Designing a minibinder against a PemK/MazF family toxin

Our target is a type II toxin-antitoxin system PemK/MazF family toxin from Lactobacillaceae.

Here is its sequence: MTQESEKIKKMEMWERRQEKLEERCLTDEEYVLQRYAFRGSIYLVEFGENIGVEISKKRPALVVSKNHFNKYSGNVIVVPLTKNLIKDDSKNLPKYPQHYFIYKSRYPFLDFDSCAECEQVRAISKMRVRKFLGNLSPHDVSIISKKLSKFIS

And here is our starting binder: MEELLEALANAATMAFQAAEGDPEIKEKLKEAVRKFARGEISAEELIEIANKFLKELGKKGDPPVPLKKEADEGRDLFMKVLMEELSK

Modelled complex:
């Protein structure tokens, strides 16, 4: 099976899942609005199948939007985590300033040492949020939030 | 301070909800909040304890994303335990 053929099959499977999620949004707006995700918490998120280097699949993601927005919106703003730790030549620091490493040794609810990739920040529907995984410390949330702010300002 | 307290309450909310079927873990969570109130552990240590119990409870099943009502109940329990200890 070629890489292209495998991706197309995954996109077809995601289309069926995406239709079910949207159906729930269309038929039960109150259920979507009643969902709540906390700033500073990490959730497993269905990003689905997307284009090129856009974040895809199910991945942990940090909610960075303020809780007032999170409470009343059908969306939240998240920074996804990946297992791809791109390091500088010293091997101990992120190569890119908008990246932040989050280690399993400190956060055992993670399956892998992870990288918060602030350039992948996006709004997602709360319906994409599958389950709660755990909480980052306020210190780590602050660092990631500052990196995000610096990257987009 | 209000933002920090809200972050702590939110971190504890999921652990309290997940522990509804486990009185032993629920009581350990309450004691952790009391230790925080007494200054015996830091805010970061409280979050670490909550994350540890969530992992233990998660082996029995994944906690759902809370609805607003569930989040309010967990926050109310956190605040009740905190304020009772601070009043001593």
């Amino acid at each position: 099976m070629t890489q292209e053929s495998e991706k197309i099959k995954k996109m077809e499977m995601w289309e069926r899942r995406q239709e079910k999620l949207e159906e729930r949004c269309l038929t039960d707006e109150e259920y979507v609005l009643q969902r709540y995700a906390f700033r500073g918490s990490i959730y497993l998120v269905e990003f689905g199948e997307n284009i090129g280097v856009e974040i895809s699949k199910k991945r942990p993601a940090l909610v960075v939007s303020k809780n007032h927005f999170n409470k009343y919106s059908g969306n939240v703003i998240v920074v996804p985590l990946t297992k791809n730790l791109i390091k500088d030549d010293s091997k101990n620091l992120p190569k890119y300033p908008q990246h932040y490493f989050i280690y399993k040794s400190r956060y055992p609810f993670l399956d892998f040492d992870s990288c918060a990739e602030c350039e992948q920040v996006r709004a997602i529907s709360k319906m994409r949020v599958r389950k709660f995984l755990g909480n980052l410390s306020p210190h780590d949330v602050s660092i990631i939030s500052k990196k995000l702010s610096k990257f987009i300002s | 301070m209000e933002e920090l307290l809200e972050a702590l309450a939110n971190a504890a909310t999921m652990a309290f909800q997940a522990a509804e079927g486990d009185p032993e873990i629920k009581e350990k969570l309450k004691e952790a909040v009391r230790k925080f109130a007494r200054g015996e552990i830091s805010a970061e240590e409280l979050i670490e304890i909550a994350n540890k119990f969530l992992k233990e409870l998660g082996k029995k099943g994944d906690p759902p994303v809370p609805l607003k009502k569930e989040a309010d109940e967990g926050r109310d329990l956190f605040m009740k335990v905190l304020m009772e200890e601070l009043s001593k």

The structures and binding effects that follow are all predicted by computation, and none is measured.

We begin with E3P in the binder's first helix and E44K in its third, and the modelled interaction gets weaker. In the starting design, E3 forms a salt bridge with target K66, while E44 pairs with target R106 and hydrogen-bonds to S137. The mutant cannot be placed reliably. Both acids are gone, and a lysine may be repelled by R106, but we can't separate the swaps.

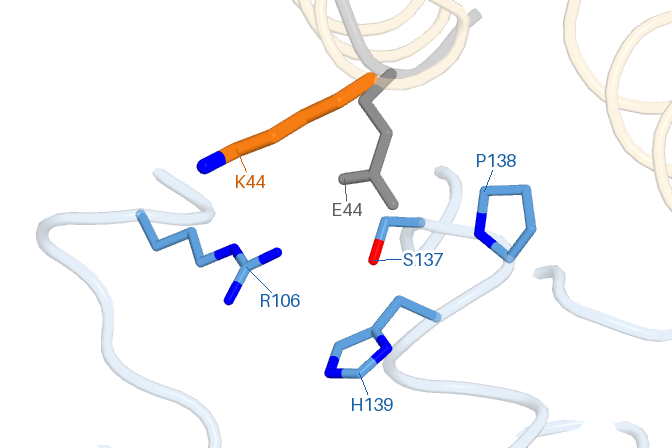
E44K beside target R106, S137 and P138, with the old side chain gray, the new one orange and target residues blue. In every panel, a dashed line is a polar contact in that particular model; the text goes by what most predictions agree on, which may be fewer bonds.

With L4F in the first helix and E44D, the modelled interaction stays about the same. Phenylalanine rests on target P138 as leucine did. The shorter aspartate only grazes target R106 and S137, while binder E3 picks up a salt bridge to target R39. Gains and losses may cancel, and the starting design remains the current lead.

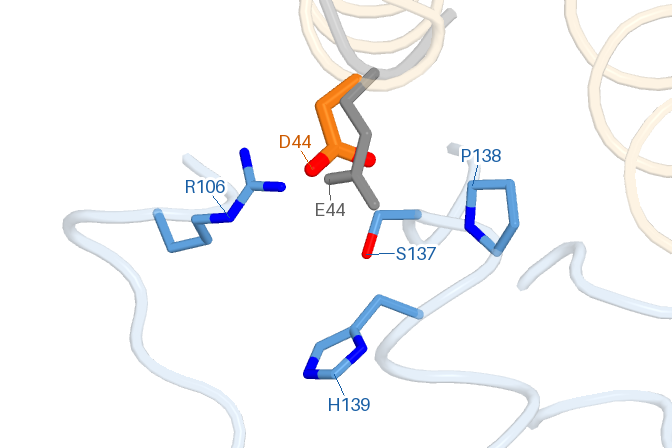
E44D with target R106, S137 and P138.

Next come N10R and M14L, both in the first helix, and they weaken the modelled interaction. Both original residues lie against target F38, and M14 also reaches target F132. A long, charged arginine or a branched leucine might fit this aromatic surface poorly, though there is no dependable structure to check.

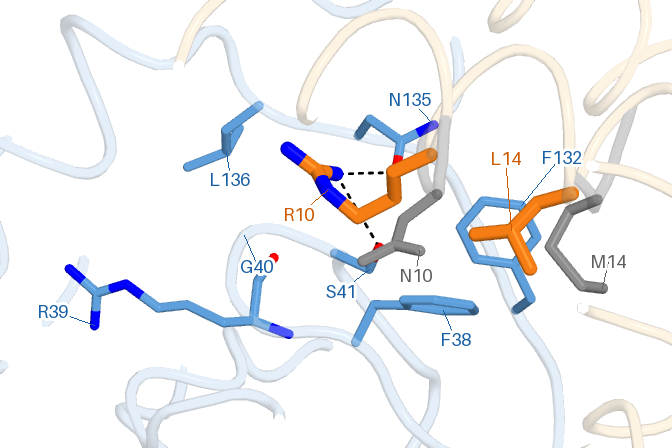
N10R and M14L near target F38, R39 and F132.

Earlier in that helix, E3M with E6I also leaves the modelled interaction weaker. Methionine cannot keep the salt bridge to target K66, and isoleucine cannot supply the side-chain hydrogen bond to target N67. That suggests a preference for polar partners here, although the mutant's position on the target is uncertain.

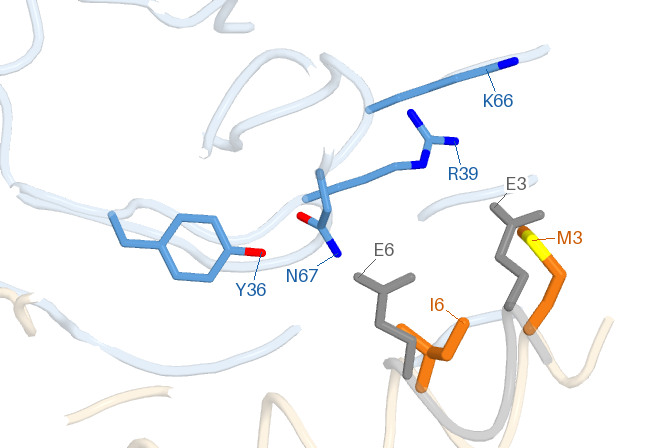
E3M and E6I near target R39, K66 and N67.

Now take K55Y in the third helix and K68V in the fourth. The modelled interaction gets stronger. Binder K55 touched target P108 and hydrogen-bonded to its backbone; tyrosine gives up that bond but covers both P108 and F109. Valine keeps the backbone hydrogen bond with target Q34 and the packing on target Q34 and K71, and adds Y36. Binder E3 also pairs with target R39. Better coverage of aromatic side chains is a plausible reason, with the credit undivided. Both swaps enter the current lead.

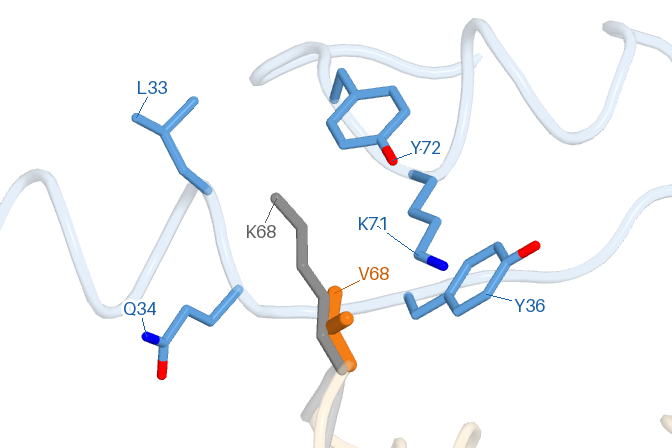
K68V among target Q34, Y36 and K71.

I47F and N51L, in the third helix, make the modelled interaction much weaker. Binder I47 only skimmed target N135, L136 and P138, but N51 sat against F109 and hydrogen-bonded to both the side chain and backbone of target N135. Leucine's side chain cannot make those bonds, and phenylalanine may crowd the site. Both are inferences, since no convincing complex emerges.

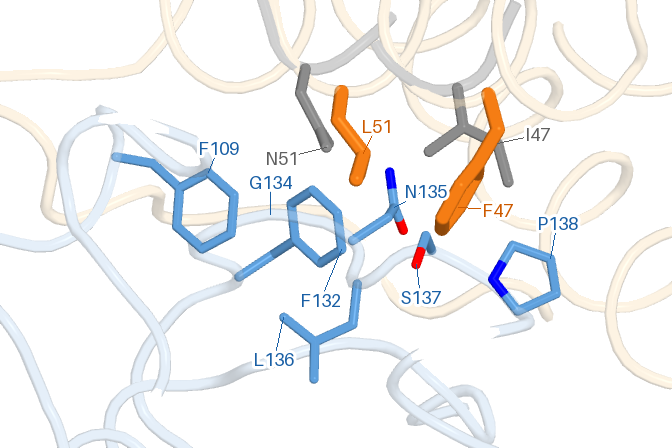
I47F and N51L, overlaid on the earlier design's pose, near target F109, N135 and P138.

When we combine E3D with A71K in the fourth helix, the modelled interaction weakens sharply. In the current lead, E3 pairs with target R39, and A71 nestles against target Y36 and F38. The mutant has no trustworthy placement. Aspartate may be too short for the salt bridge, and a charge may be costly against those rings.

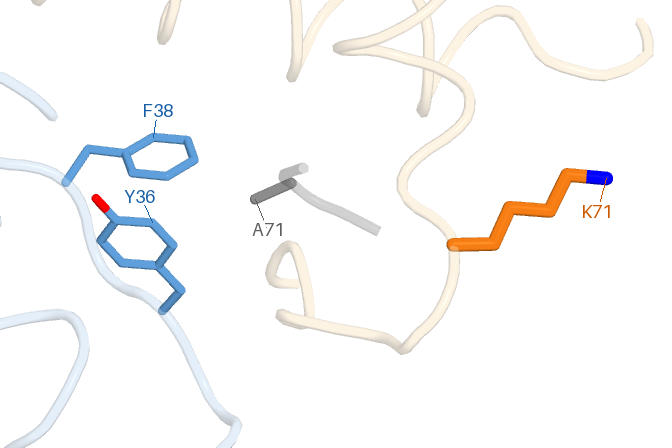
A71K, overlaid on the earlier design's pose, with target Y36 and F38.

P63I is a single swap in the loop before the fourth helix, and the modelled interaction becomes much stronger. Proline hardly met target K131 and F132. Isoleucine packs against F132, and the two backbones now share a hydrogen bond. Proline has no amide hydrogen to donate and restricts the chain's shape, so replacing it probably allows this pairing while adding hydrophobic contact. We carry I63 forward.

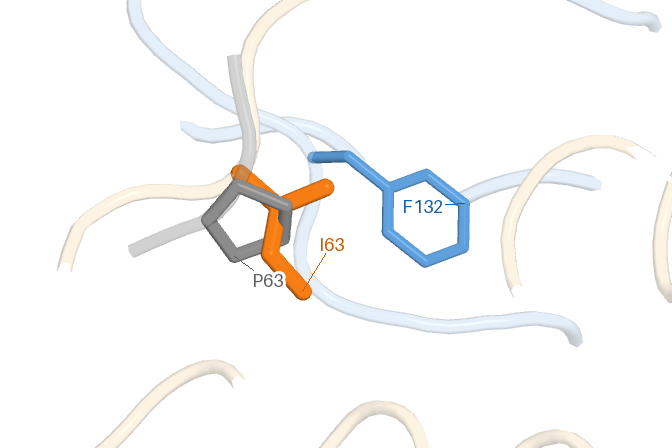
P63I beside target F132.

Pair L54F in the third helix with I63P, and the modelled interaction is far weaker. Binder position 54 touches target F132 with either side chain. The restored proline rests on target K131 and loses both the backbone bond and the packing with F132, while binder Y55 slips off target P108. Given the previous mutant, proline probably explains much of this, leaving the effect of L54F unknown.

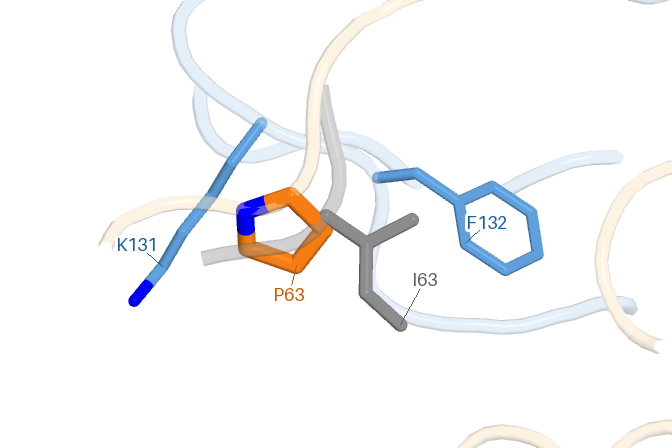
I63P with target K131 and F132.

N10F on its own weakens the modelled interaction. Asparagine and phenylalanine both lie against target F38, so the contacts don't explain the difference. Arginine here was also part of a weaker mutant, which may mean that the site prefers a compact side chain.

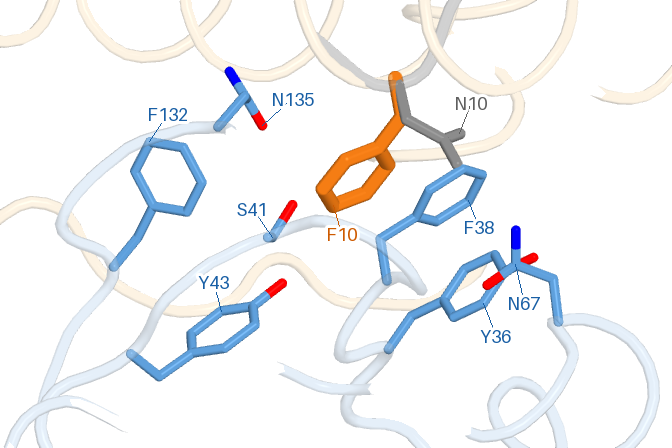
N10F near target Y36, F38 and N67.

One helical turn along, T13W gives a much weaker modelled interaction. Threonine only brushed target F38, and tryptophan packs against it. Elsewhere, binder A11 and V65 gain contact with target N135 and K131, respectively, but N51 loses a hydrogen bond to target N135 and V65 leaves target Y43. The large ring seems to win its local contact by shifting the rest of the interface.

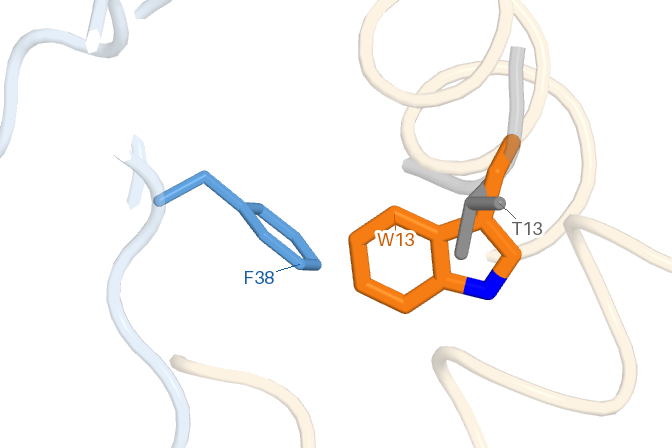
T13W beside target F38.

With A71L, the modelled interaction is essentially unchanged. Leucine covers the same target rings as alanine, Y36 and F38. Farther away, the salt bridge to target R106 passes from binder E44 to E48, and binder E6 and N51 lose some packing. There appears to be room for a larger nonpolar residue but no reward, so we keep alanine.

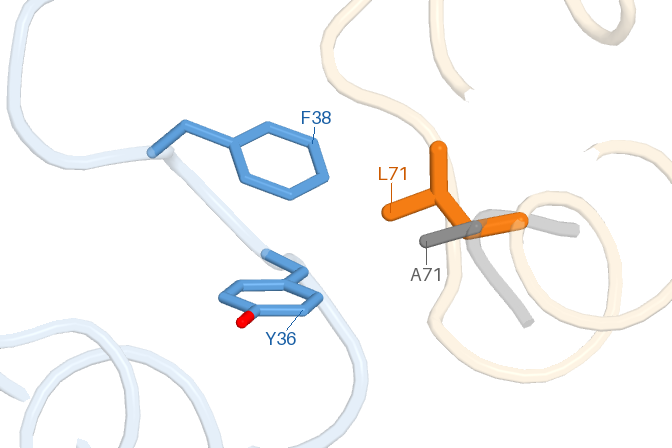
A71L with target Y36 and F38.

A7Q in the first helix, together with Y55L, also leaves the modelled interaction about level. Glutamine settles on target P138, which alanine scarcely reached, and leucine retains tyrosine's contacts with target P108 and F109. Binder V65 gains a backbone hydrogen bond to target R35, while I47 and V68 lose their packing on target P138 and Y36, respectively. These changes may offset each other, and the current lead stands.

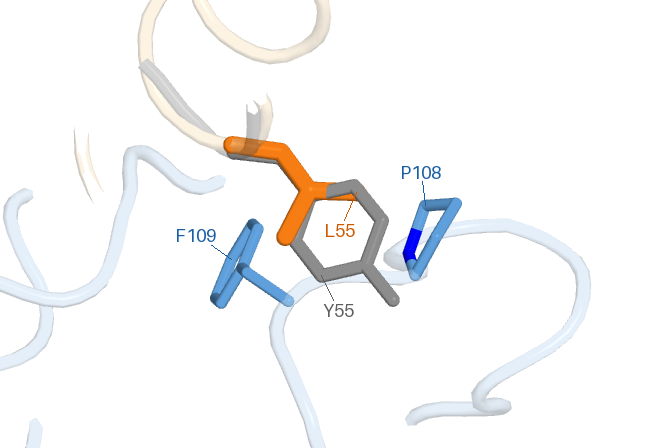
Y55L with target P108 and F109.

Combining T13Y with the loop swap V65W weakens the modelled interaction greatly. Tyrosine presses on target F38. Tryptophan keeps valine's contacts with target R35, Y43 and V129, but trades Y36 for K126. Notice that binder I63 loses its backbone bond with target F132, and D62 its packing on target K131. The loop may be displaced, but a large ring at position 13 has already been harmful alone, so we can't single out V65W.

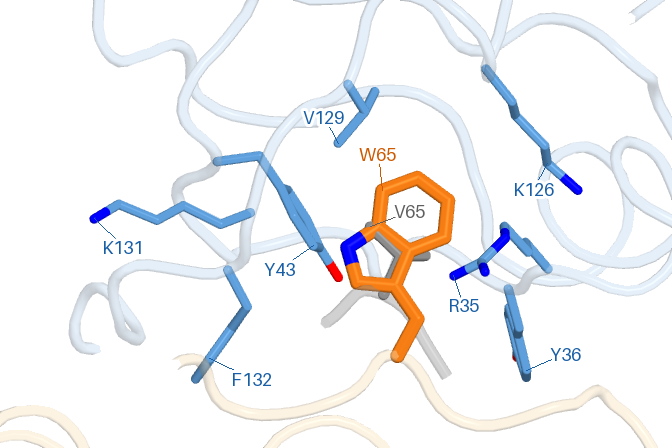
V65W among target R35, Y36, Y43, K126 and V129.

Now we put A7Q with Q17F, both in the first helix, and the modelled interaction strengthens. Glutamine goes beyond alanine's faint touch on target P138 to pack against both P138 and V141. Binder position 17 makes no lasting target contact before or after. Meanwhile, binder N10 gains hydrogen bonds to target N67 and the backbone of R39, E48 takes over from E44 at target R106, and binder E6 and N51 lose some packing. Phenylalanine might act indirectly, but neither swap is tested alone. Both join the current lead.

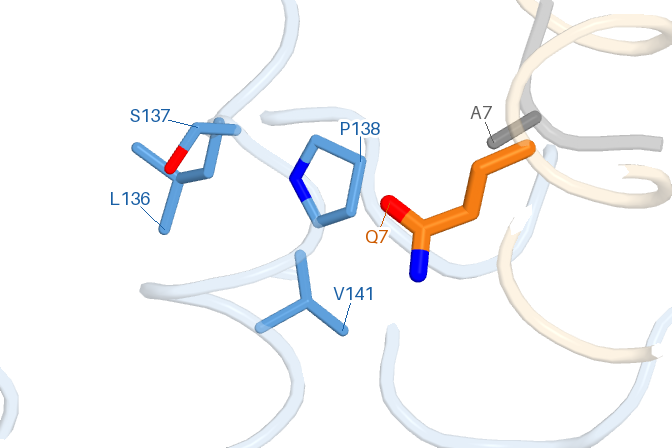
A7Q near target P138 and V141.

After Q7I and V68L, the modelled interaction is much weaker. Isoleucine keeps target P138 but exchanges V141 for R39. Leucine makes the same contacts as valine, yet nearby binder D72 loses its salt bridge to target K71. New bonds from binder E44 to target R106 and from N51 to the backbone of target N135 apparently don't compensate. Either lost polarity at position 7 or added bulk at 68 could be responsible.

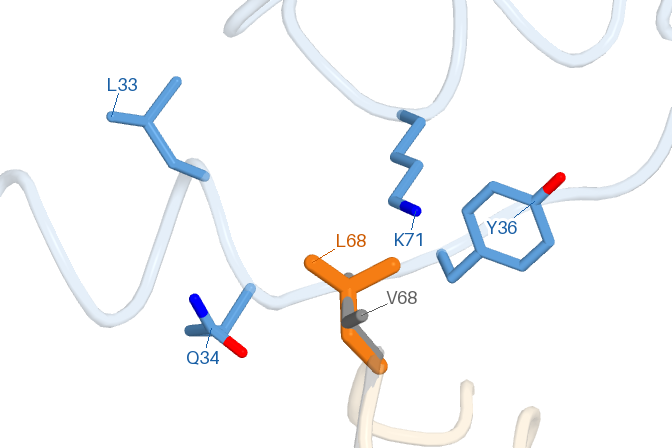
V68L among target Q34, Y36 and K71.

Neighbouring swaps in the third helix, L54M and Y55Q, weaken the modelled interaction. Methionine stays on target F132, and glutamine keeps tyrosine's partners, target P108 and F109, even adding a hydrogen bond to the P108 backbone. The cost may lie farther off, where, despite some gains, binder N10 and N51 lose hydrogen bonds to target R39 and N135, respectively, and L67 leaves target Y31.

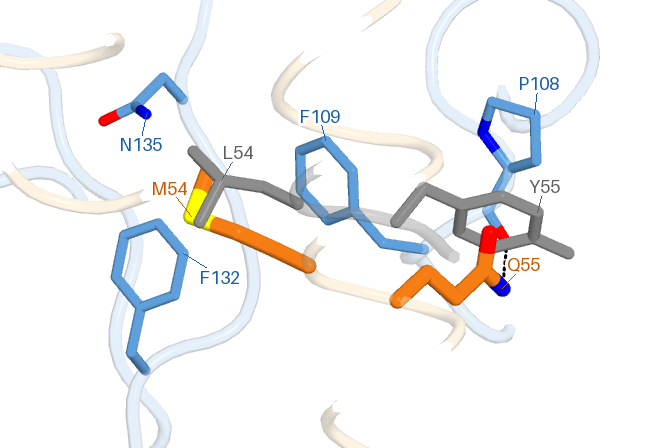
L54M and Y55Q near target P108, F109 and F132.

A71V makes no appreciable difference to the modelled interaction. Valine meets target Y36 and F38 just as alanine did. Binder Q7 loses target V141 and N10 loses its hydrogen bonds, and the contacts don't tell us why that costs so little. Alanine stays.

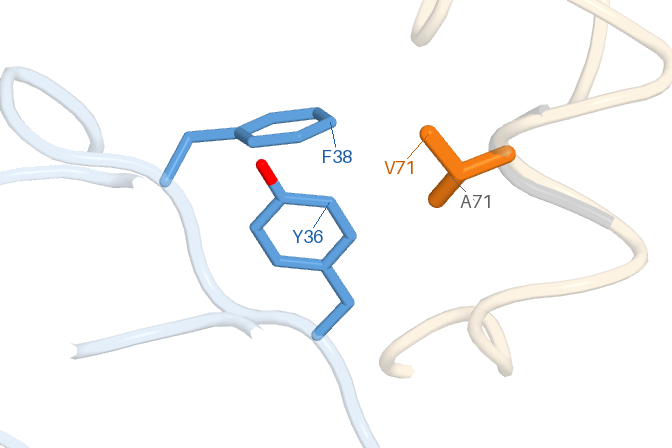
A71V with target Y36 and F38.

The best design of the series therefore carries A7Q, Q17F, K55Y, P63I and K68V. Its complex is confidently predicted, and its modelled interaction is much stronger than the starting design's.

Here is its sequence: MEELLEQLANAATMAFFAAEGDPEIKEKLKEAVRKFARGEISAEELIEIANKFLYELGKKGDIPVPLVKEADEGRDLFMKVLMEELSK

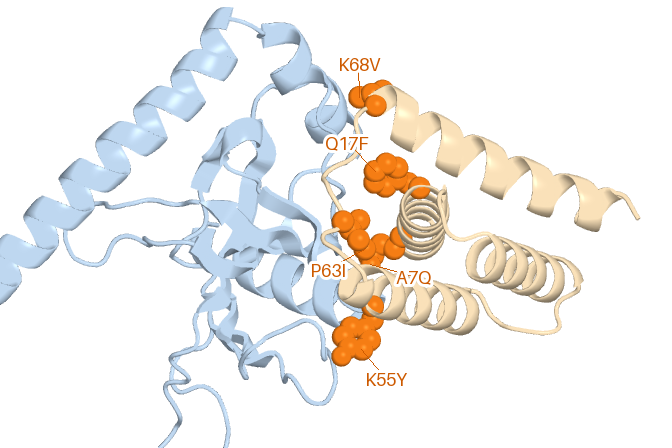
The final complex, with the target pale blue, the binder pale orange and side chains that differ from the start as orange spheres.

So what does this target want from a binder? Most clearly, the predictions favor isoleucine over proline at binder position 63, where it packs against target F132 and pairs with its backbone. Binder P66 and V68 make further backbone bonds with target Y36 and Q34.

Around these, the predictions favor nonpolar packing: binder M14 and L54 on target F132, V65 on target Y36 and Y43, and V68 on target Y36. Tyrosine at binder position 55 covers target P108 and F109, and leucine may serve too. At binder position 71, alanine, valine and leucine do about equally well. The favored design also keeps neutral polar side chains at positions 7, 10 and 51, facing target P138, N67 and N135, and acids opposite target R39, R106, K131 and K71.

The clearest things to avoid in the binder are proline at 63, a large aromatic at 13 and phenylalanine at 10. Paired swaps cast more tentative doubt on lysine at 71, extra bulk at 65 or 68, and nonpolar replacements for E3, E6 or N51. Throughout, the predictions tend to favor side chains that add contact while leaving the loop's backbone pairing intact.